# Fitting a nanobody to a bacterial sensory transduction regulator

The starting design is a nanobody that sits against the strands and neighbouring loops of a bacterial sensory transduction regulator, touching it with its binding loops (CDR1, CDR2 and CDR3) and a little framework. All structures and binding effects here come from computation, not experiment.

The target, possibly one domain of a larger protein: MDKNEVLEKLEVLGFDIEEVPDFGYIFKFEGLTLLYMPDDDEDFLRFAAPNVFDVTDENRAFVLEVVNETNLTIKYSKVCAYGEQVWVFYEYRMFGGELEDIIEHSLYLLRATVALFHRKVEGSDIEVNENYDEKGEES

The starting nanobody: QVQLVESGGALVQPGGSLRLSCAASGFTRSILLTRWYRQAPGKEREWVAGMLVQFGKTSYEDSVKGRFTISRDDARNTVYLQMNSLKPEDTAVYYCNVYAGENYWGQGTQVTVSS

Predicted starting complex, target first:
């Protein structure tokens, strides 16, 4: 697909698009910065959620573990720790279908994947047992 | 509080060089993009150079390619614009821009290229 077609669909969906020359287009979706990265291969649709977590020498091993655990539980998207940041990518080879539906799918999956990653990072050292609605079966 | 402070603007002869600096402070999130823009009298602000910080990938407006270089000192959280072979048409106020969830702008530094 042509990048202008993708941009038109994003505008129809109500996004304010800012071009970043040579790198792509940024916009906000539910508080998350997203990046549309047009591919030279027009068969591919590529979005990212950049810089969703900082990686330091002190936390690298822990972050890599959470990245791996997140990727084991998600579909379509992938979480990467590269350099000093965690990024989430959605890359899709178009085989037909409705471009707008695929775009909406990618946006919700990116948001959901970021949320899951953040929950795993935040919950790694904390157990919260606010409610045991199970009738004595809670272990 | 977020702050961007540009410095290094000066009056310089054609063919000369300048190095602009942009010191960034107060950011609570990692910076995604660092960019330089310029605005000549009576003209709209135009993009000059940018860097996707994560990958160190740089991009330049055609009229400055090969003459200007954007770079970053991560330890000092400072972005530079090295400007070589300056021409009168490079005369402008130069603005530092940072994207970190939102766009942030400096107040600008004046560059004047004149005989």
């Amino acid at each position: 697909m042509d990048k202008n077609e993708v941009l038109e669909k994003l505008e129809v969906l109500g996004f304010d698009i800012e071009e970043v020359p040579d790198f792509g287009y940024i916009f906000k979706f539910e508080g998350l910065t997203l990046l549309y990265m047009p591919d030279d291969d027009e068969d591919f649709l590529r979005f990212a959620a950049p810089n969703v977590f900082d990686v330091t020498d002190e936390n690298r091993a822990f972050v890599l573990e959470v990245v791996n655990e997140t990727n084991l539980t998600i579909k379509y998207s992938k979480v990467c720790a590269y350099g000093e940041q965690v990024w989430v990518f959605y890359e899709y080879r178009m085989f037909g279908g409705e471009l707008e539906d695929i775009i909406e799918h990618s946006l919700y999956l990116l948001r959901a994947t970021v949320a899951l990653f953040h929950r795993k990072v935040e919950g790694s050292d904390i157990e919260v047992n606010e409610n045991y609605d199970e009738k004595g079966e809670e272990s | 509080q977020v702050q961007l402070v540009e410095s290094g603007g000066a009056l310089v002869q054609p063919g000369g060089s300048l190095r602009l600096s942009c010191a960034a402070s107060g950011f609570t999130r990692s910076i995604l993009l660092t960019r330089w823009y310029r605005q000549a009298p009576g003209k709209e602000r135009e993009w000059v150079a940018g860097m996707l910080v994560q990958f160190g990938k740089t991009s330049y407006e055609d009229s400055v390619k090969g003459r200007f270089t954007i770079s970053r000192d991560d330890a000092r959280n400072t972005v530079y614009l090295q400007m070589n072979s300056l021409k009168p048409e490079d005369t402008a106020v130069y603005y530092c821009n940072v994207y970190a969830g939102e766009n942030y702008w400096g107040q600008g530094t004046q560059v004047t290229v004149s005989s």

Numbering runs sequentially along each chain, with no antibody scheme. CDR1 lies by the target's Pro50, Asn51 and Trp87, CDR2 reaches its Phe23 and Tyr82, and CDR3 meets its Ile26, Lys28 and Thr33. Each candidate is compared with the parent sequence, the best design up to that point.

## The CDR1 and CDR2 side

Changing lysine 57 to leucine in CDR2 is predicted to make binding far worse. Both side chains rest against the target's Phe23, so the contacts do not explain the drop. Lysine stays.

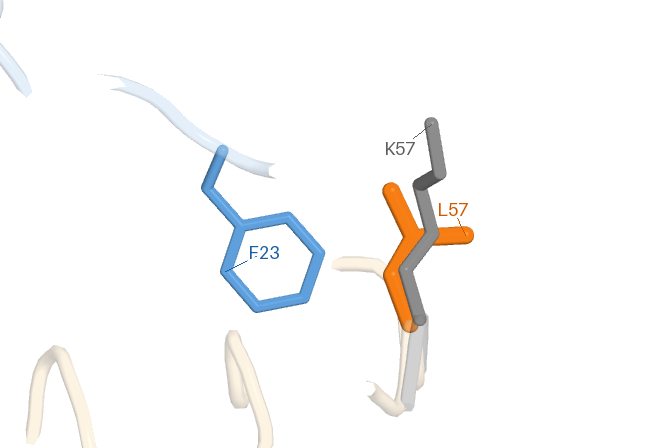
Lysine 57 to leucine beside target Phe23, with the old side chain in gray, the new one in orange and the target in blue. Each close-up shows one of several predicted models, with close polar atoms joined by dashes; the text follows the consensus of the predictions, so the two can differ.

With serine 30 to threonine in CDR1, the modelled interface deteriorates. Threonine keeps the backbone hydrogen bond to target Asn51 and the hydrogen bond to target Asp54. Its extra methyl group has no obvious cost in contacts, but the parent sequence stands.

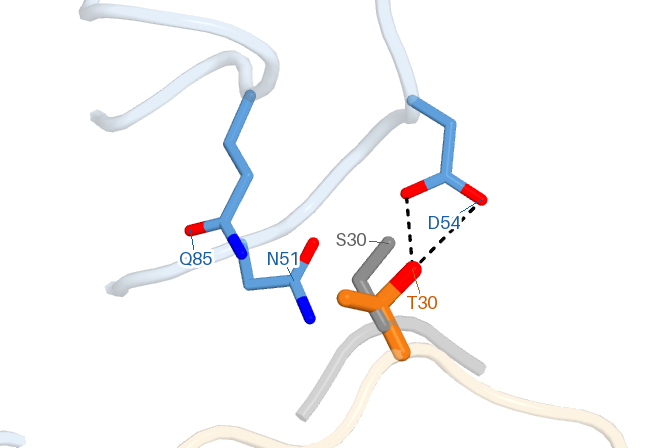
Serine 30 to threonine, with target Asn51, Asp54 and Gln85.

Leucine 32 to lysine, also in CDR1, is predicted to bind much worse and is dropped. Leucine nestles against the target's Pro50 and Trp87, whereas the lysine candidate cannot be placed reliably. Those largely nonpolar rings probably offer a charged group little in return for the water it must shed.

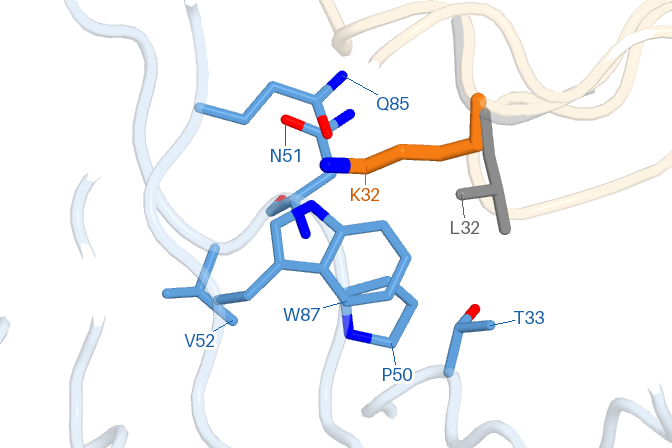
Leucine 32 to lysine, overlaid on the parent's pose near target Pro50 and Trp87.

The candidate with phenylalanine 55 to tyrosine in CDR2 is predicted to bind worse. Either ring lies against target Tyr82 and Trp87. The added hydroxyl may be unwelcome on this aromatic patch, though the contacts show no difference. The substitution is not kept.

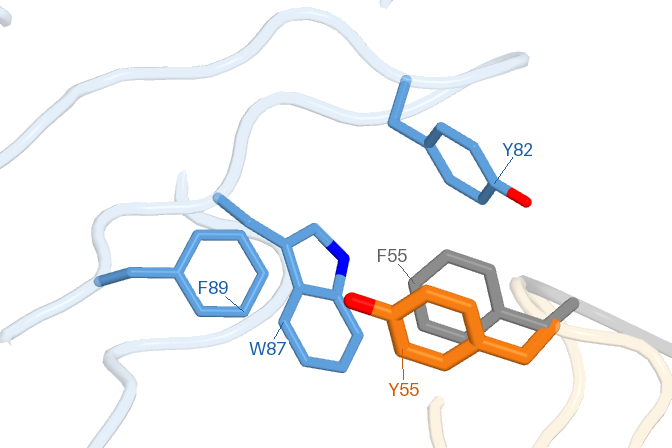
Phenylalanine 55 to tyrosine, with target Tyr82, Trp87 and Phe89.

## CDR3 and the target's strands

On changing tyrosine 99 to glycine, the modelled interface deteriorates sharply. This CDR3 tyrosine presses against target Ile26 and Thr33 and hydrogen-bonds to the latter, while the glycine candidate has no dependable pose. Losing the side chain and loosening the backbone could both contribute. Tyrosine is retained.

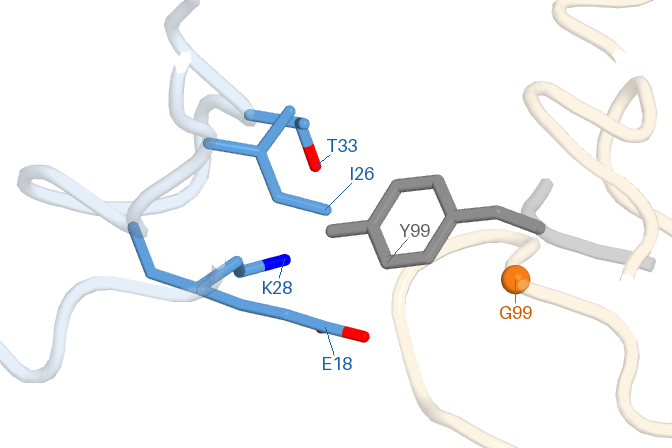
Tyrosine 99 to glycine, with target Glu18, Ile26, Lys28 and Thr33.

Asparagine 103 to phenylalanine, further along CDR3, gives worse predicted binding. A hydrogen bond to target Glu18 becomes simple packing, although the nanobody's Arg35 gains a hydrogen bond to the backbone of target Glu19. A carboxylate likely prefers an amide partner to a hydrocarbon ring, and asparagine stays.

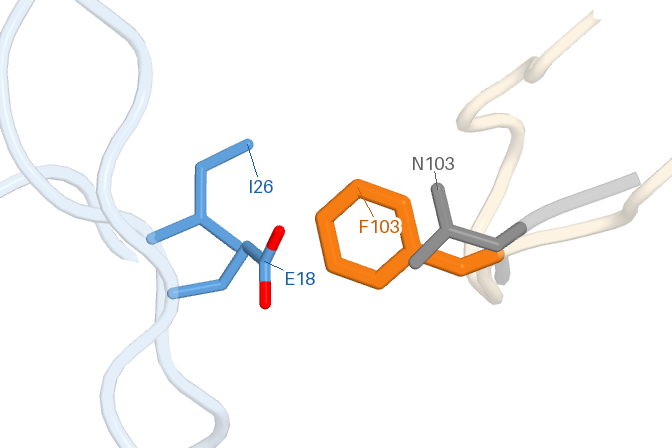
Asparagine 103 to phenylalanine, with target Glu18 and Ile26.

## Around the target's Val20, Phe23 and Tyr82

Pairing leucine 33 to aspartate in CDR1 with glutamine 54 to glycine in CDR2 makes predicted binding far worse. In the parent sequence, Leu33 touches target Val20, while Gln54 lies against target Tyr82 and Gln85 and hydrogen-bonds to that tyrosine's backbone. The candidate has no trustworthy pose and is set aside. A charge beside valine is a plausible liability, but the two effects cannot be separated.

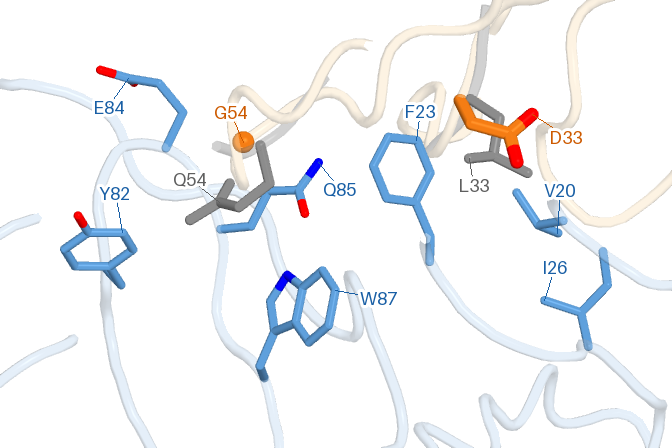
Leucine 33 to aspartate and glutamine 54 to glycine, overlaid on the parent's pose near target Val20, Tyr82 and Gln85.

Leucine 33 to asparagine together with tyrosine 99 to lysine is also predicted to bind much worse. The original residues cover the target's Val20, Ile26 and Thr33, and with their replacements no convincing placement emerges. Polar and charged groups probably suit this greasy stretch poorly, though either substitution could dominate. Neither is kept.

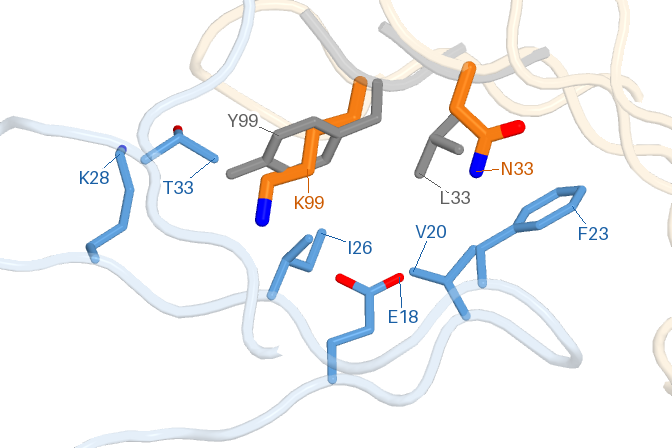
Leucine 33 to asparagine and tyrosine 99 to lysine, overlaid on the parent's pose near target Val20, Ile26 and Thr33.

With glycine 50 to leucine and glutamine 54 to arginine, both in CDR2, the modelled interface deteriorates severely. The nanobody's Gly50 only grazes target Phe23, and its Gln54 fits against target Tyr82 and Gln85. Both substitutions add bulk, so crowding is possible, but the new pose is too uncertain to tell. The parent sequence is unchanged.

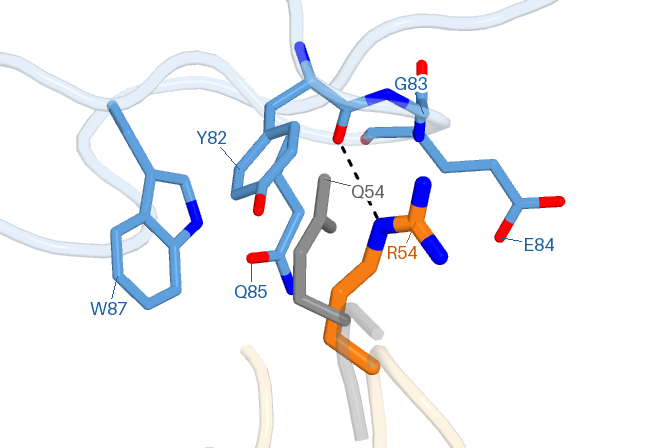
Glutamine 54 to arginine, with target Tyr82, Glu84, Gln85 and Trp87.

## Near the target's Lys28, Thr33 and Trp87

Glycine 101 to asparagine in CDR3 is predicted to bind better. Both residues hydrogen-bond through their backbone to target Lys28, so the contacts offer no clear cause. Asparagine may restrain the loop or supply a useful polar group. Asn101 joins the parent sequence.

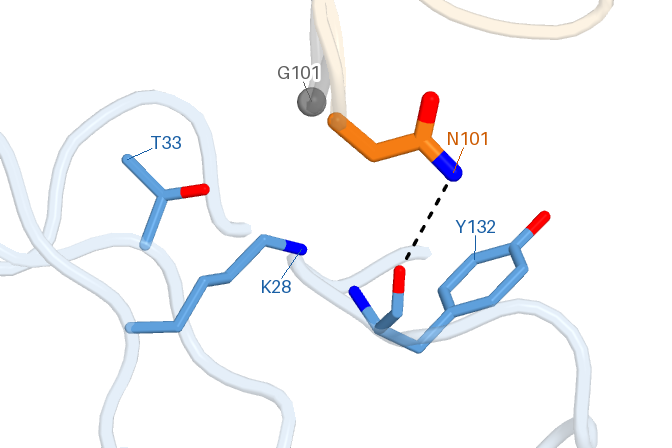
Glycine 101 to asparagine, with target Lys28, Thr33 and Tyr132.

Combining glutamine 54 to leucine with tyrosine 99 to phenylalanine makes the modelled interface deteriorate. In CDR2, Leu54 still touches target Tyr82 and Gln85 and adds Trp87, but loses the hydrogen bond to the target backbone. In CDR3, Phe99 keeps its packing on target Ile26 and Thr33 without the hydrogen bond. The nanobody's Leu52 also loses contact with target Trp87. The missing hydrogen bonds may matter, but neither substitution can be blamed alone, and both are discarded.

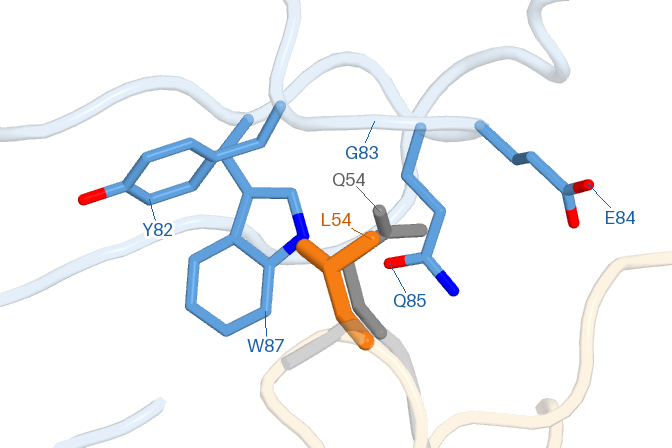
Glutamine 54 to leucine, with target Tyr82, Gln85 and Trp87.

Tyrosine 99 to glutamine is predicted to bind worse. Glutamine reaches target Ile26 but no longer engages Thr33. Elsewhere, the nanobody's Leu52 leaves target Trp87 and its Asn103 loses the hydrogen bond to target Glu18. Together with the earlier candidates, this suggests the site favors a broad ring with a polar tip. Tyr99 remains.

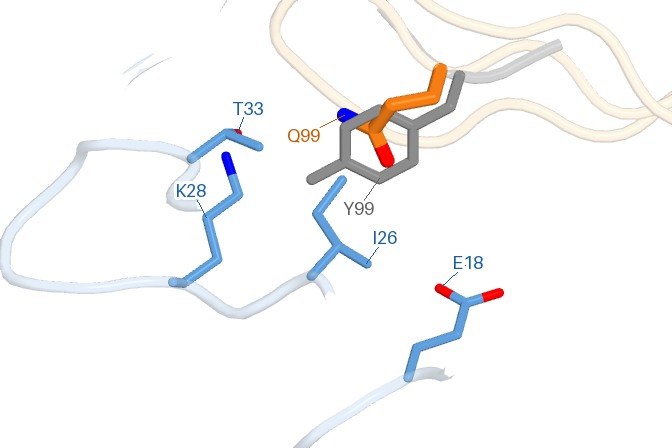
Tyrosine 99 to glutamine, with target Glu18, Ile26, Lys28 and Thr33.

## Beside the target's Glu84 and Gln85

Isoleucine 31 to methionine in CDR1 leaves predicted binding about the same. The position hydrogen-bonds to target Gln85 through its backbone, which methionine does too. The parent sequence carries on as it is.

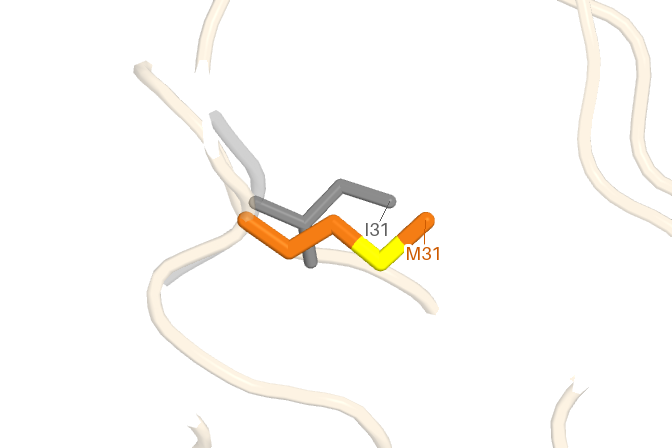
Isoleucine 31 to methionine, with no target residue near enough to be drawn.

With glutamine 54 to alanine and phenylalanine 55 to valine in CDR2, the modelled interface improves. Ala54 gives up glutamine's contacts with target Tyr82, forms a backbone-to-backbone hydrogen bond with target Glu84, and rests against target Gln85 and Trp87. Val55 keeps contact with target Tyr82 but not Trp87.

In CDR1, Arg29 loses a hydrogen bond to the backbone of target Asn51, and Ser30 stops packing against target Gln85. Smaller side chains may let CDR2 approach the target's backbone closely enough to outweigh these losses. The credit belongs to the pair, and both are carried forward.

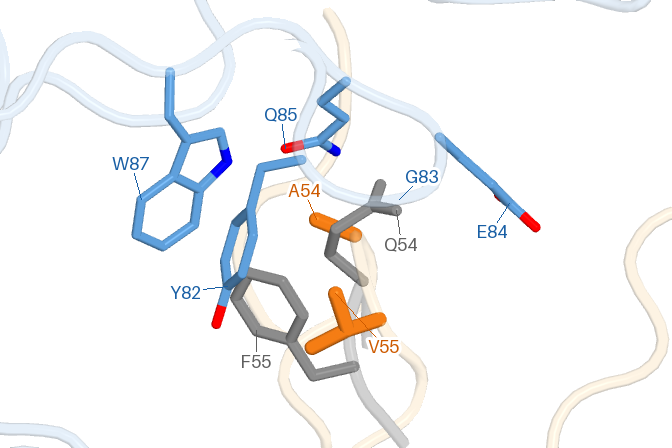
Glutamine 54 to alanine and phenylalanine 55 to valine, with target Tyr82, Glu84, Gln85 and Trp87.

Isoleucine 31 to valine in CDR1 is predicted to bind better. The backbone hydrogen bond to target Gln85 persists, and the nanobody's Arg29 now lies against target Asn51, hydrogen-bonding to its side chain and backbone. The benefit looks indirect: a shorter residue may let the loop settle in a way that isoleucine and methionine do not. Val31 enters the parent sequence.

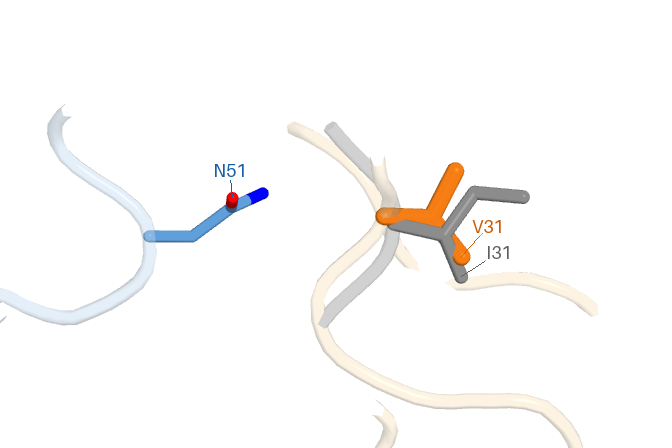
Isoleucine 31 to valine, with target Asn51.

## The target's C-terminal tail

Threonine 28 to serine in CDR1 leaves the modelled interface about as good as before. Threonine leans on target Glu138, whereas serine just brushes target Asn131 and Tyr132. That packing seems to contribute little, and threonine stays.

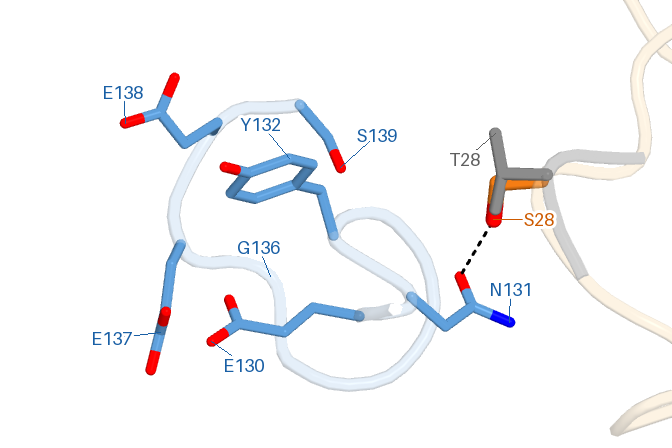
Threonine 28 to serine, with target Asn131, Tyr132 and Glu138.

## The whole interface

The best design overall: QVQLVESGGALVQPGGSLRLSCAASGFTRSVLLTRWYRQAPGKEREWVAGMLVAVGKTSYEDSVKGRFTISRDDARNTVYLQMNSLKPEDTAVYYCNVYANENYWGQGTQVTVSS

It carries isoleucine 31 to valine, glutamine 54 to alanine, phenylalanine 55 to valine and glycine 101 to asparagine. It is predicted to bind far better than the starting nanobody, and its interface is modelled with confidence. In that model, Asn101 also hydrogen-bonds to target Thr33.

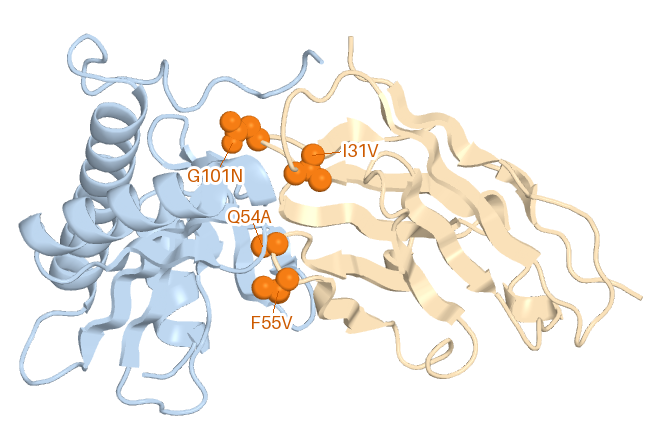
The final complex, with the target in pale blue, the nanobody in pale orange and side chains that differ from the start as orange spheres.

The predictions favor a binder that covers the target's nonpolar patches, with Leu32 on target Pro50 and Trp87, and Tyr99 on target Ile26 and Thr33. Leu33 on target Val20 probably belongs with them, although it is only ever changed alongside another position. Around these, the binder does better in the models with Ser30 by target Asp54, Lys57 along target Phe23, Asn101 by target Lys28 and Asn103 at target Glu18.

Compact side chains are favored at binder position 31 and, as a pair, at 54 and 55, where CDR2 meets the backbone of target Glu84. The final model also has salt bridges from the binder's Arg35 to target Glu18 and from its Arg72 and Arg76 to target Glu84, though no candidate tests them.

On the binder, the predictions argue against putting charged or polar groups in place of the CDR1 leucines, giving up Tyr99, making positions 57 or 103 hydrophobic, and enlarging 50 and 54 together. Even an extra methyl at 30 or hydroxyl at 55 is disfavored, so keeping the same contacts does not guarantee the same predicted binding.